Biochemist: An arginine on one of the target's helices stands out at this site, beside a patch of nonpolar side chains. The target is a PatA-like N-terminal domain-containing protein from Chloracidobacterium: MATSGNLADLDLLTLTQILCRAGRLAALELVQDEQRGWIYFENGRVVHATLNTLAGEPALLALLRWQAGQFRIMPGFYAPDQTLELSWPELTALVLNLPSGKWNVP

The starting design is a 66-residue minibinder: MSEGEMSEKELAEIILEVLKEMNREVGVDNPEEMEKLRKLLEEDNMEEFMKLAKKYIHILARKEMQ

The predicted pose of the binder on its target:
Amino acid sequence: MATSGNLADLDLLTLTQILCRAGRLAALELVQDEQRGWIYFENGRVVHATLNTLAGEPALLALLRWQAGQFRIMPGFYAPDQTLELSWPELTALVLNLPSGKWNVP
Amino acid sequence: MSEGEMSEKELAEIILEVLKEMNREVGVDNPEEMEKLRKLLEEDNMEEFMKLAKKYIHILARKEMQ
């Protein structure tokens, strides 16, 4: 059965904005094919990200390119590390600087 | 062990709260748009809710950065 947590329905930029602005302690799990990533939100900021063995900004940038995949939101999950400190305006600026054509390439 | 994942309806309610805060921060008054979103949530029309909410979040986020 299809789940309600599909990035095709609610893109990652929108999700991260929502979670940052809501100020909730949460982790966002992202799965595409055999790749699994996490983005951690604490106090309205992205504080950590992972994608397989990547961590920090490289992981976050790779995840932000995803156009498809499944997501789950886990309230109350603390980050296992602190590698980032990005507010929602900084996240938005980061994504707006990505070429839009790259979002359509796997 | 439970993952404790958030439901789609819970996410939709959070989105409404976020939009209200964004409207307030940028000084936008859009009661017709907010009512449209509320009706979609009441009708359990999550697909259209998410489409419209995404549009408004993008519009408001751009205003905040300007």

How do they meet?

Structural biologist: Every structure and outcome here is computed, with no binder made or measured. The arginine is target Arg21. The binder's first and third helices lie against the helix carrying it, while its N-terminal loop runs along the target strand containing Ile73. All mutations are in the binder, and each mutant is built on and compared with the running best, initially the starting design.

Biochemist: Does Glu25Trp + His58Gln improve binding?

Structural biologist: No, predicted binding declines sharply. Glu25, in the first helix, forms a salt bridge with target Arg21, and His58, in the third, hydrogen-bonds to target Thr14. Tryptophan cannot supply that negative charge, but the mutant has no reliable placement, so the cause is uncertain.

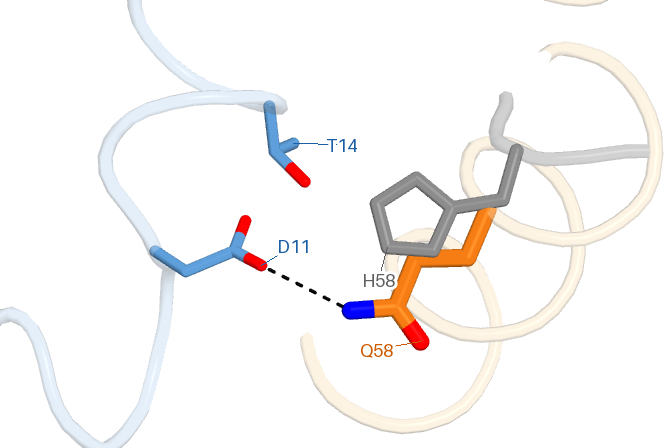
His58Gln near target Asp11 and Thr14, with the old side chain gray, the new one orange and target residues blue. The close-ups each come from a single predicted structure, whose polar contacts are dashed; the text follows the consensus of the predictions, so the two can differ.

Biochemist: What does Glu5Lys + Glu8Ile do to affinity?

Structural biologist: It lowers predicted affinity. Glu5, in the loop, pairs with target Arg72, and Glu8 rests on target Ser4. The mutant's position is uncertain, though lysine facing arginine would plausibly turn attraction into repulsion.

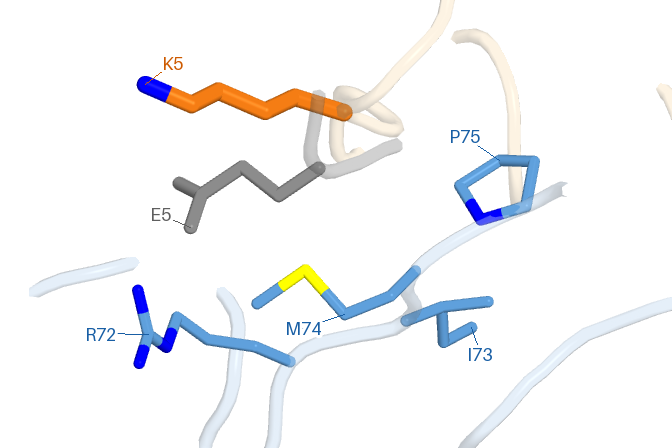
Glu5Lys laid onto the earlier pose, with target Arg72, Ile73, Met74 and Pro75.

Biochemist: How is binding affected by Glu3Trp + Val18Trp?

Structural biologist: Very negatively, in the prediction. Glu3 only grazes the target, whereas Val18, in the first helix, sits against target Arg21 and Ala22. Tryptophan may be too bulky there, though no dependable pose emerges to show it.

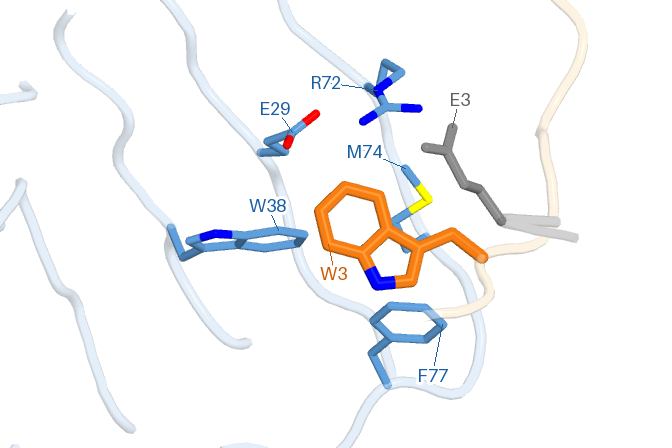
Glu3Trp laid onto the earlier pose, near target Arg72, Met74 and Phe77.

Biochemist: Should I expect Glu47Ser + Ala61Gly to leave binding intact or change it?

Structural biologist: Expect a large change for the better; this becomes the running best. In the third helix, Ser47 hydrogen-bonds to target Asp9, where Glu47 had no stable contact, and Gly61 gives up alanine's light touch on target Gln17 and Arg21. Binder Met6 also gains a backbone hydrogen bond to target Ser4. Removing an acid near Asp9 may help, but the credit cannot be divided.

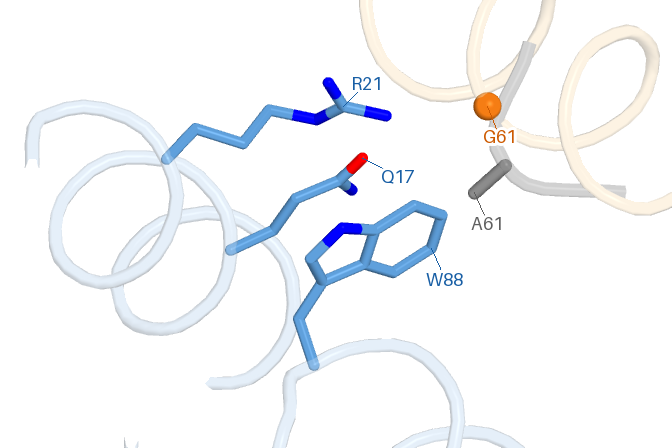
Ala61Gly with target Gln17, Arg21 and Trp88.

Biochemist: What is the impact of Leu11Phe + Glu64Ala?

Structural biologist: Computed binding strength decreases. Leu11, in the first helix, nestles against target Phe71 and Ile73. Phenylalanine keeps Ile73 and reaches target Leu10, Leu15 and Ile18, but leaves Phe71. Ala64 loses the third helix's salt bridge to target Arg21, which may outweigh the added packing.

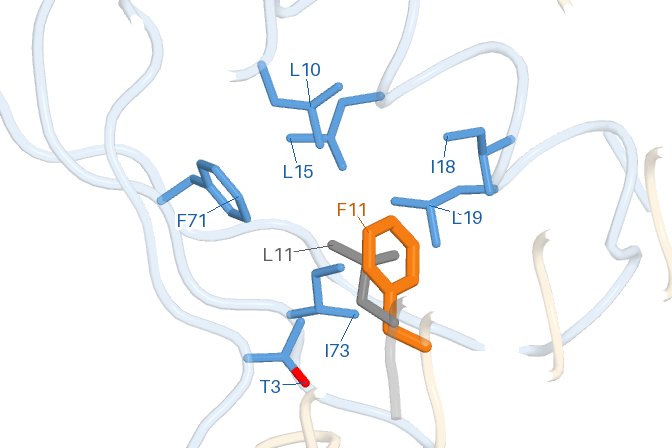
Leu11Phe among target Leu10, Leu15, Ile18, Phe71 and Ile73.

Biochemist: Does Glu8Ser + Met22Phe gain or lose affinity?

Structural biologist: It is predicted to lose a great deal. Ser8 trades packing on target Ser4 for a hydrogen bond to the backbone of target Thr3. Met22, in the first helix, lies along target Arg21, which Phe22 hardly reaches. A rigid ring may follow the arginine less well than flexible methionine does.

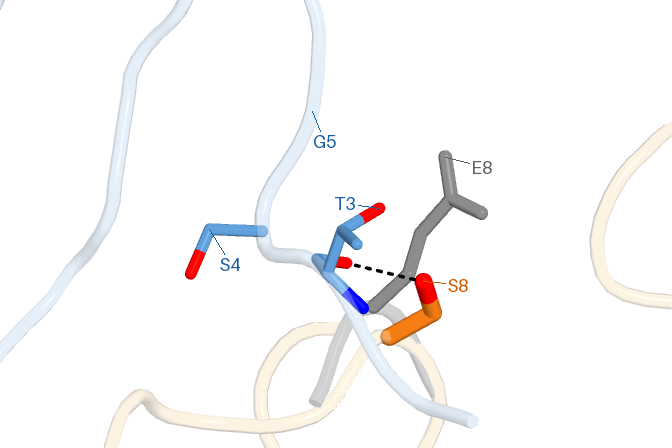
Glu8Ser beside target Thr3, Ser4 and Gly5.

Biochemist: Is binding improved with Val18Ser + Glu64Arg?

Structural biologist: No, modelled binding falls steeply. Both original residues contact target Arg21, and the mutant cannot be placed with confidence. Serine offers less nonpolar surface than valine, and Arg64 replaces a complementary charge with a like one; either could hurt.

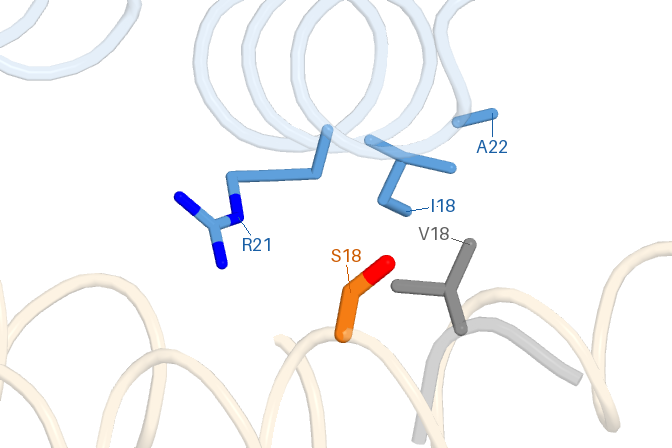
Val18Ser with target Ile18, Arg21 and Ala22.

Biochemist: What does Ile14Val + Met50Tyr do to affinity?

Structural biologist: It raises predicted affinity, and both mutations join the running best. In the first helix, Val14 touches target Arg24 more lightly than isoleucine did. In the third, Tyr50 rests on target Leu10, as methionine did, and binder His58 now meets target Pro106. The ring may cover Leu10 better, but the contacts give no clear explanation.

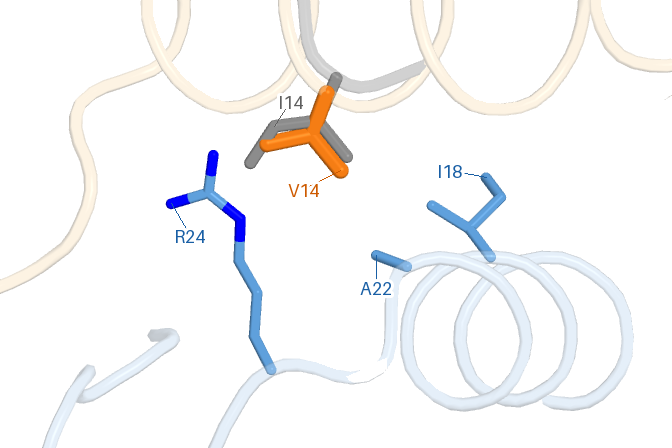
Ile14Val near target Ile18, Ala22 and Arg24.

Biochemist: How does Met6Glu + Glu17Val affect binding?

Structural biologist: Very badly, by prediction. Met6 packs against target Ile73 and Pro75 and pairs its backbone with that of Ile73. Glu6 does neither, the binder shifts, and the salt bridges to target Arg72 from Glu5 and to target Arg21 from Glu25 vanish. Position 17 has no firm contact either way, so I suspect the loss of a hydrophobic anchor.

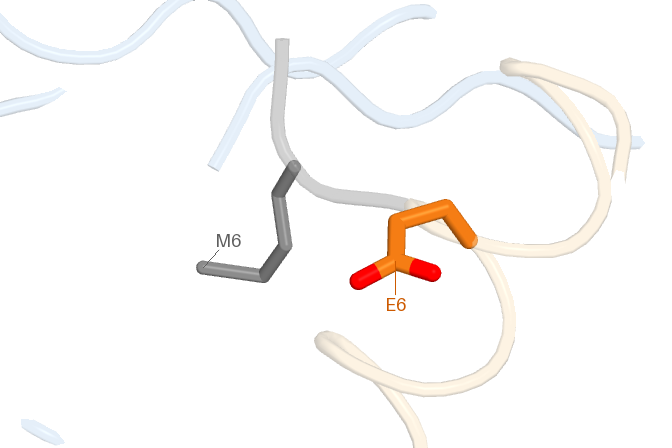
Met6Glu, with the old binder laid onto the new pose and no target residue close enough to draw.

Biochemist: Will Ser2Arg + Met22Lys change binding?

Structural biologist: Yes, it is expected to worsen. Position 2 stays clear of the target. Lys22 still lies along target Arg21 but brings a positive charge close, and binder Glu25 loses its bridge to that arginine. Repulsion is a likely reason.

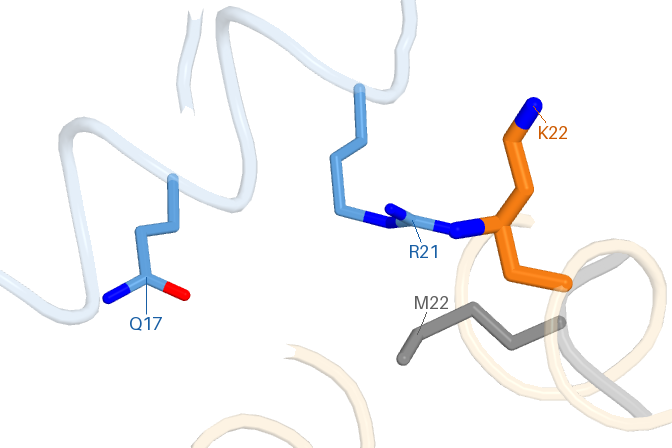
Met22Lys with target Gln17 and Arg21.

Biochemist: What is the effect of Glu3Asp + Leu11Gln?

Structural biologist: Predicted binding strength decreases greatly. Neither acid at position 3 engages the target. Gln11 keeps touching target Ile73 and hydrogen-bonds to its backbone, but loses leucine's packing on target Leu15 and Phe71. A polar amide seems a poor exchange in this greasy patch.

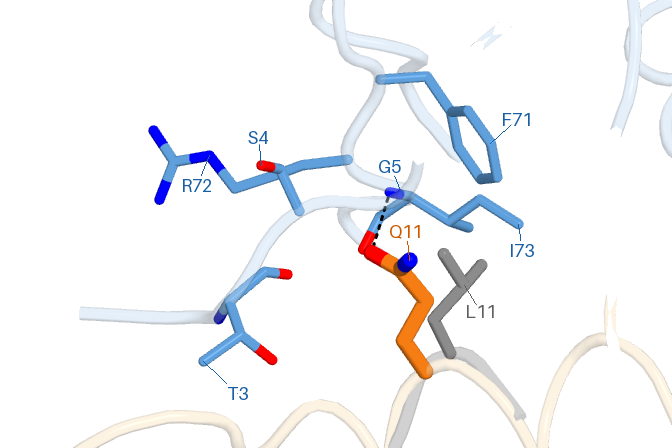
Leu11Gln, with the old binder laid onto the new pose, near target Phe71, Arg72 and Ile73.

Biochemist: Does Glu3Lys + Met22Tyr gain affinity or lose it?

Structural biologist: It loses affinity in the calculation. Lys3 just brushes target Pro75. Tyr22, like phenylalanine earlier, gives up most of methionine's contact with target Arg21, again suggesting that a ring fits poorly.

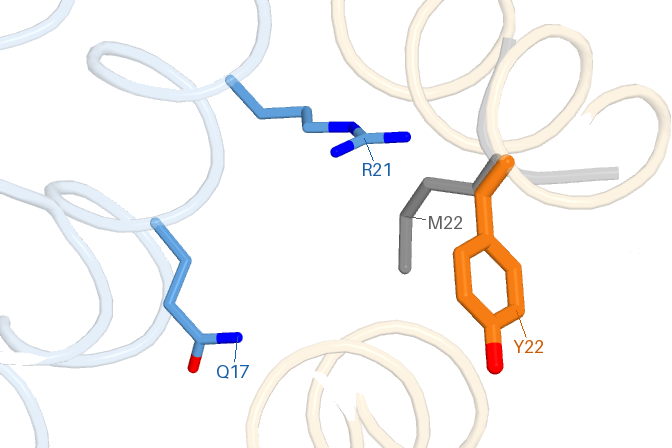
Met22Tyr with target Gln17 and Arg21.

Biochemist: Does Gly4Ile + Ser7Trp bind better?

Structural biologist: No, it is predicted to bind much worse. Ile4 loses glycine's slight contact with target Met74 and Pro75, while Trp7 finds target Ala2 and Thr3. The binder moves, breaking the Met6 backbone pairing with target Ile73 and the Glu5 bridge to target Arg72. The added bulk may pull the loop off the strand.

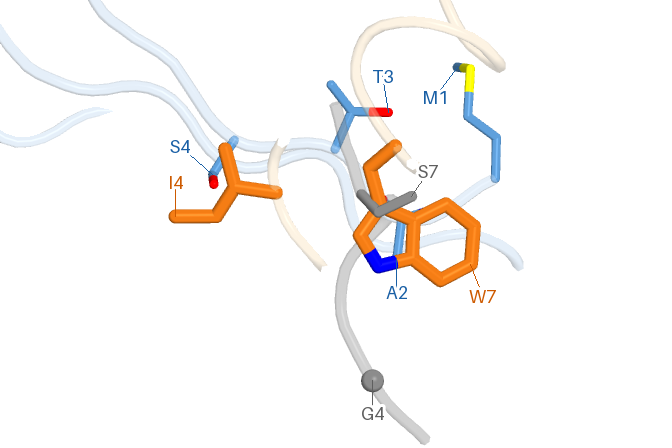
Ser7Trp and Gly4Ile with target Met1, Ala2, Thr3 and Ser4.

Biochemist: What does Met6Ala + Arg62Phe do to affinity?

Structural biologist: It lowers predicted affinity greatly. Arg62 only skims target Pro106, and Phe62 makes no lasting contact. Ala6 lets go of target Ile73 and Pro75, and again the binder shifts and Glu5 parts from target Arg72. Alanine could form the same backbone bond, so methionine's side chain probably holds the loop in place.

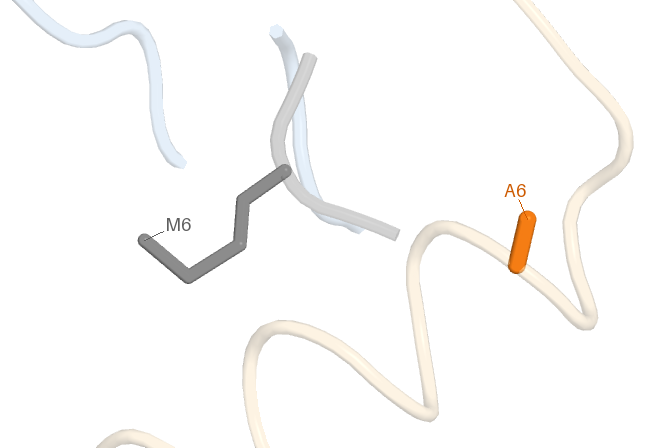
Met6Ala, with the old binder laid onto the new pose and no target residue near enough to draw.

Biochemist: How is binding affected by Gly61Asn + Met65Ala?

Structural biologist: It isn't, really, in the prediction, so the running best stands. Asn61 adds a hydrogen bond to target Gln17, while Ala65, near the binder's C-terminus, loses methionine's contact with target Trp88. These may cancel, or both may matter little.

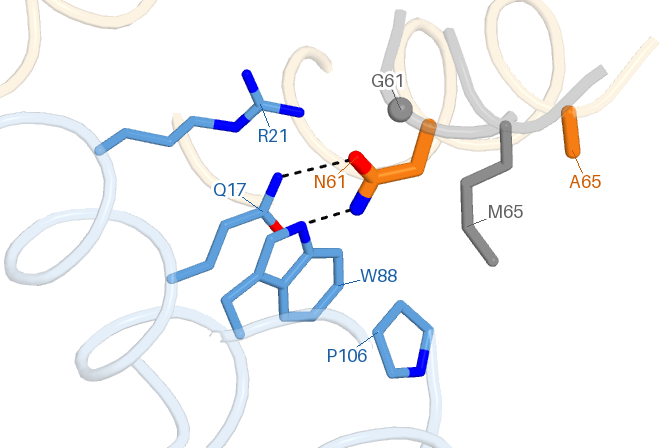
Gly61Asn and Met65Ala with target Gln17, Arg21, Trp88 and Pro106.

Biochemist: Should Lys51Arg + His58Asp leave binding intact or change it?

Structural biologist: It is predicted to change it for the better, and both third-helix mutations are carried forward. Position 51 has no consistent target contact before or after, and Asp58 drops histidine's packing on target Pro106. The contacts do not explain the gain.

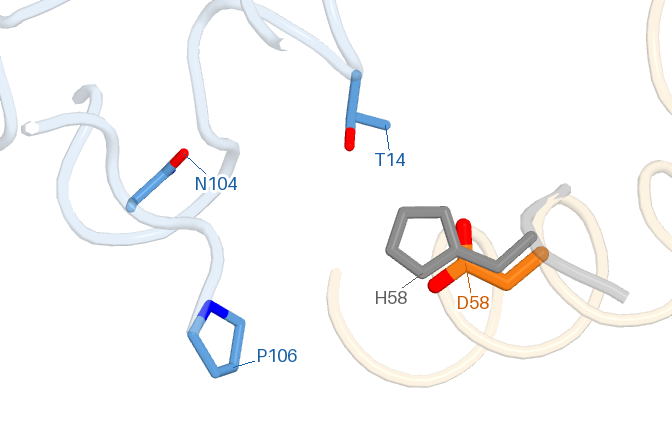
His58Asp near target Thr14, Asn104 and Pro106.

Biochemist: What is the impact of Glu17Asp + Met22Asp?

Structural biologist: Modelled binding strength decreases. In the current running best, Glu17 bridges to target Arg24, which the shorter Asp17 fails to do. Asp22 replaces methionine's packing on target Arg21 with a salt bridge, apparently without making up for the losses. Aspartate is also a poor helix former.

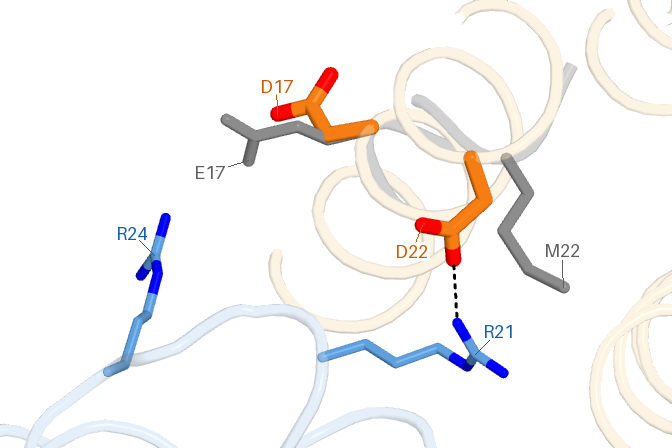
Met22Asp and Glu17Asp with target Arg21 and Arg24.

Biochemist: Does Glu3Pro + Gly61Asn gain or lose affinity?

Structural biologist: Neither; predicted affinity is about the same, and the mutant is not kept. Position 3 stays off the target, and Asn61 again hydrogen-bonds to target Gln17. That bond has now appeared twice without an evident benefit, perhaps because water serves those groups equally well.

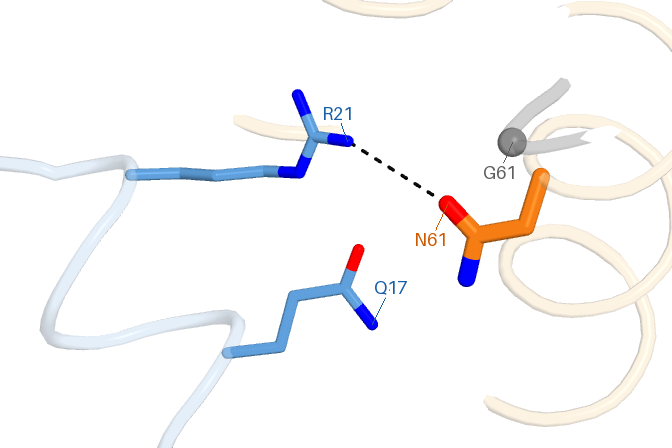
Gly61Asn with target Gln17 and Arg21.

Biochemist: Does Glu8Ala + Glu21Gly improve binding?

Structural biologist: No, predicted binding is on a par, and the running best stays. Ala8 grazes target Ser4 in place of Glu8's backbone hydrogen bond with target Thr3, and binder position 21 has no steady partner either way. Neither glutamate looks essential.

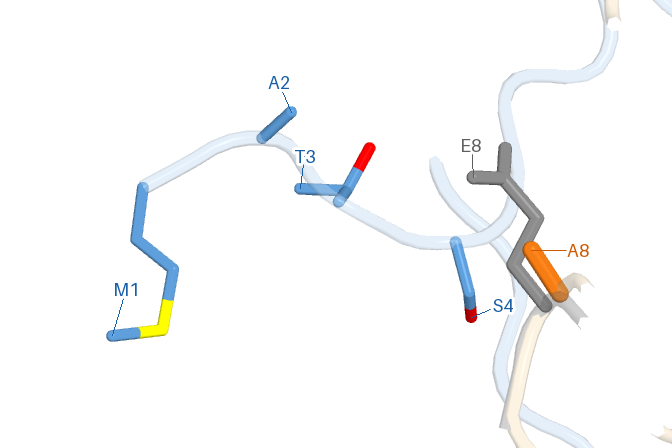
Glu8Ala beside target Met1, Ala2, Thr3 and Ser4.

Biochemist: Which design is best overall?

Structural biologist: The one carrying Ile14Val + Glu47Ser + Met50Tyr + Lys51Arg + His58Asp + Ala61Gly, with a confidently modelled interface and far better predicted binding than the start: MSEGEMSEKELAEVILEVLKEMNREVGVDNPEEMEKLRKLLEEDNMSEFYRLAKKYIDILGRKEMQ

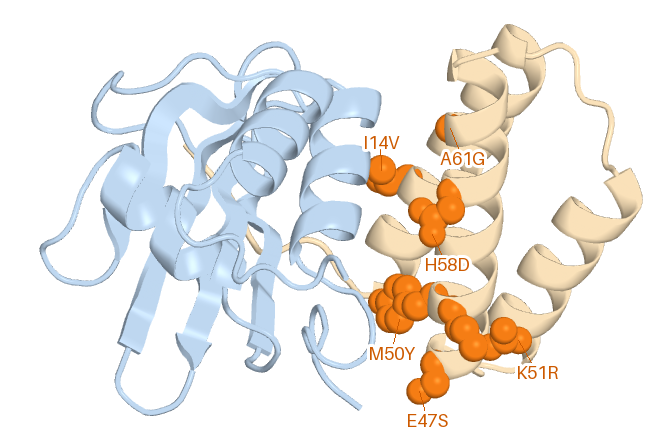
The final complex, with the target pale blue, the binder pale orange and side chains that differ from the start as orange spheres.

Biochemist: What does this target want from a binder?

Structural biologist: Mutations came in pairs, so single-position preferences are inferences. The predictions favor a hydrophobic grip on the target strand, with binder Met6 against Ile73 and Pro75, and Leu11 against Phe71 and Ile73. Along the target helix, they favor aliphatic side chains: binder Ile15 and Ile57 on Ile18, compact Val18 on Arg21 and Ala22, and flexible Met22 along Arg21.

Complementary charges surround that core: binder Glu5 with target Arg72, Glu17 with target Arg24, Glu64 with target Arg21, and Lys54 with target Asp11. Binder Tyr50 covers target Asp9 and Leu10. Ser47, Gly61, Arg51 and Asp58 accompany predicted gains but make no steady contact in the final model.

The predictions disfavor positive charges facing the target's arginines, small or charged replacements for binder Met6, polar residues at binder positions 11 and 18, rings at 18 and 22, and added bulk at loop positions 4 and 7. They favor preserving the nonpolar packing and the loop's pairing with the strand over trading either for a new polar contact.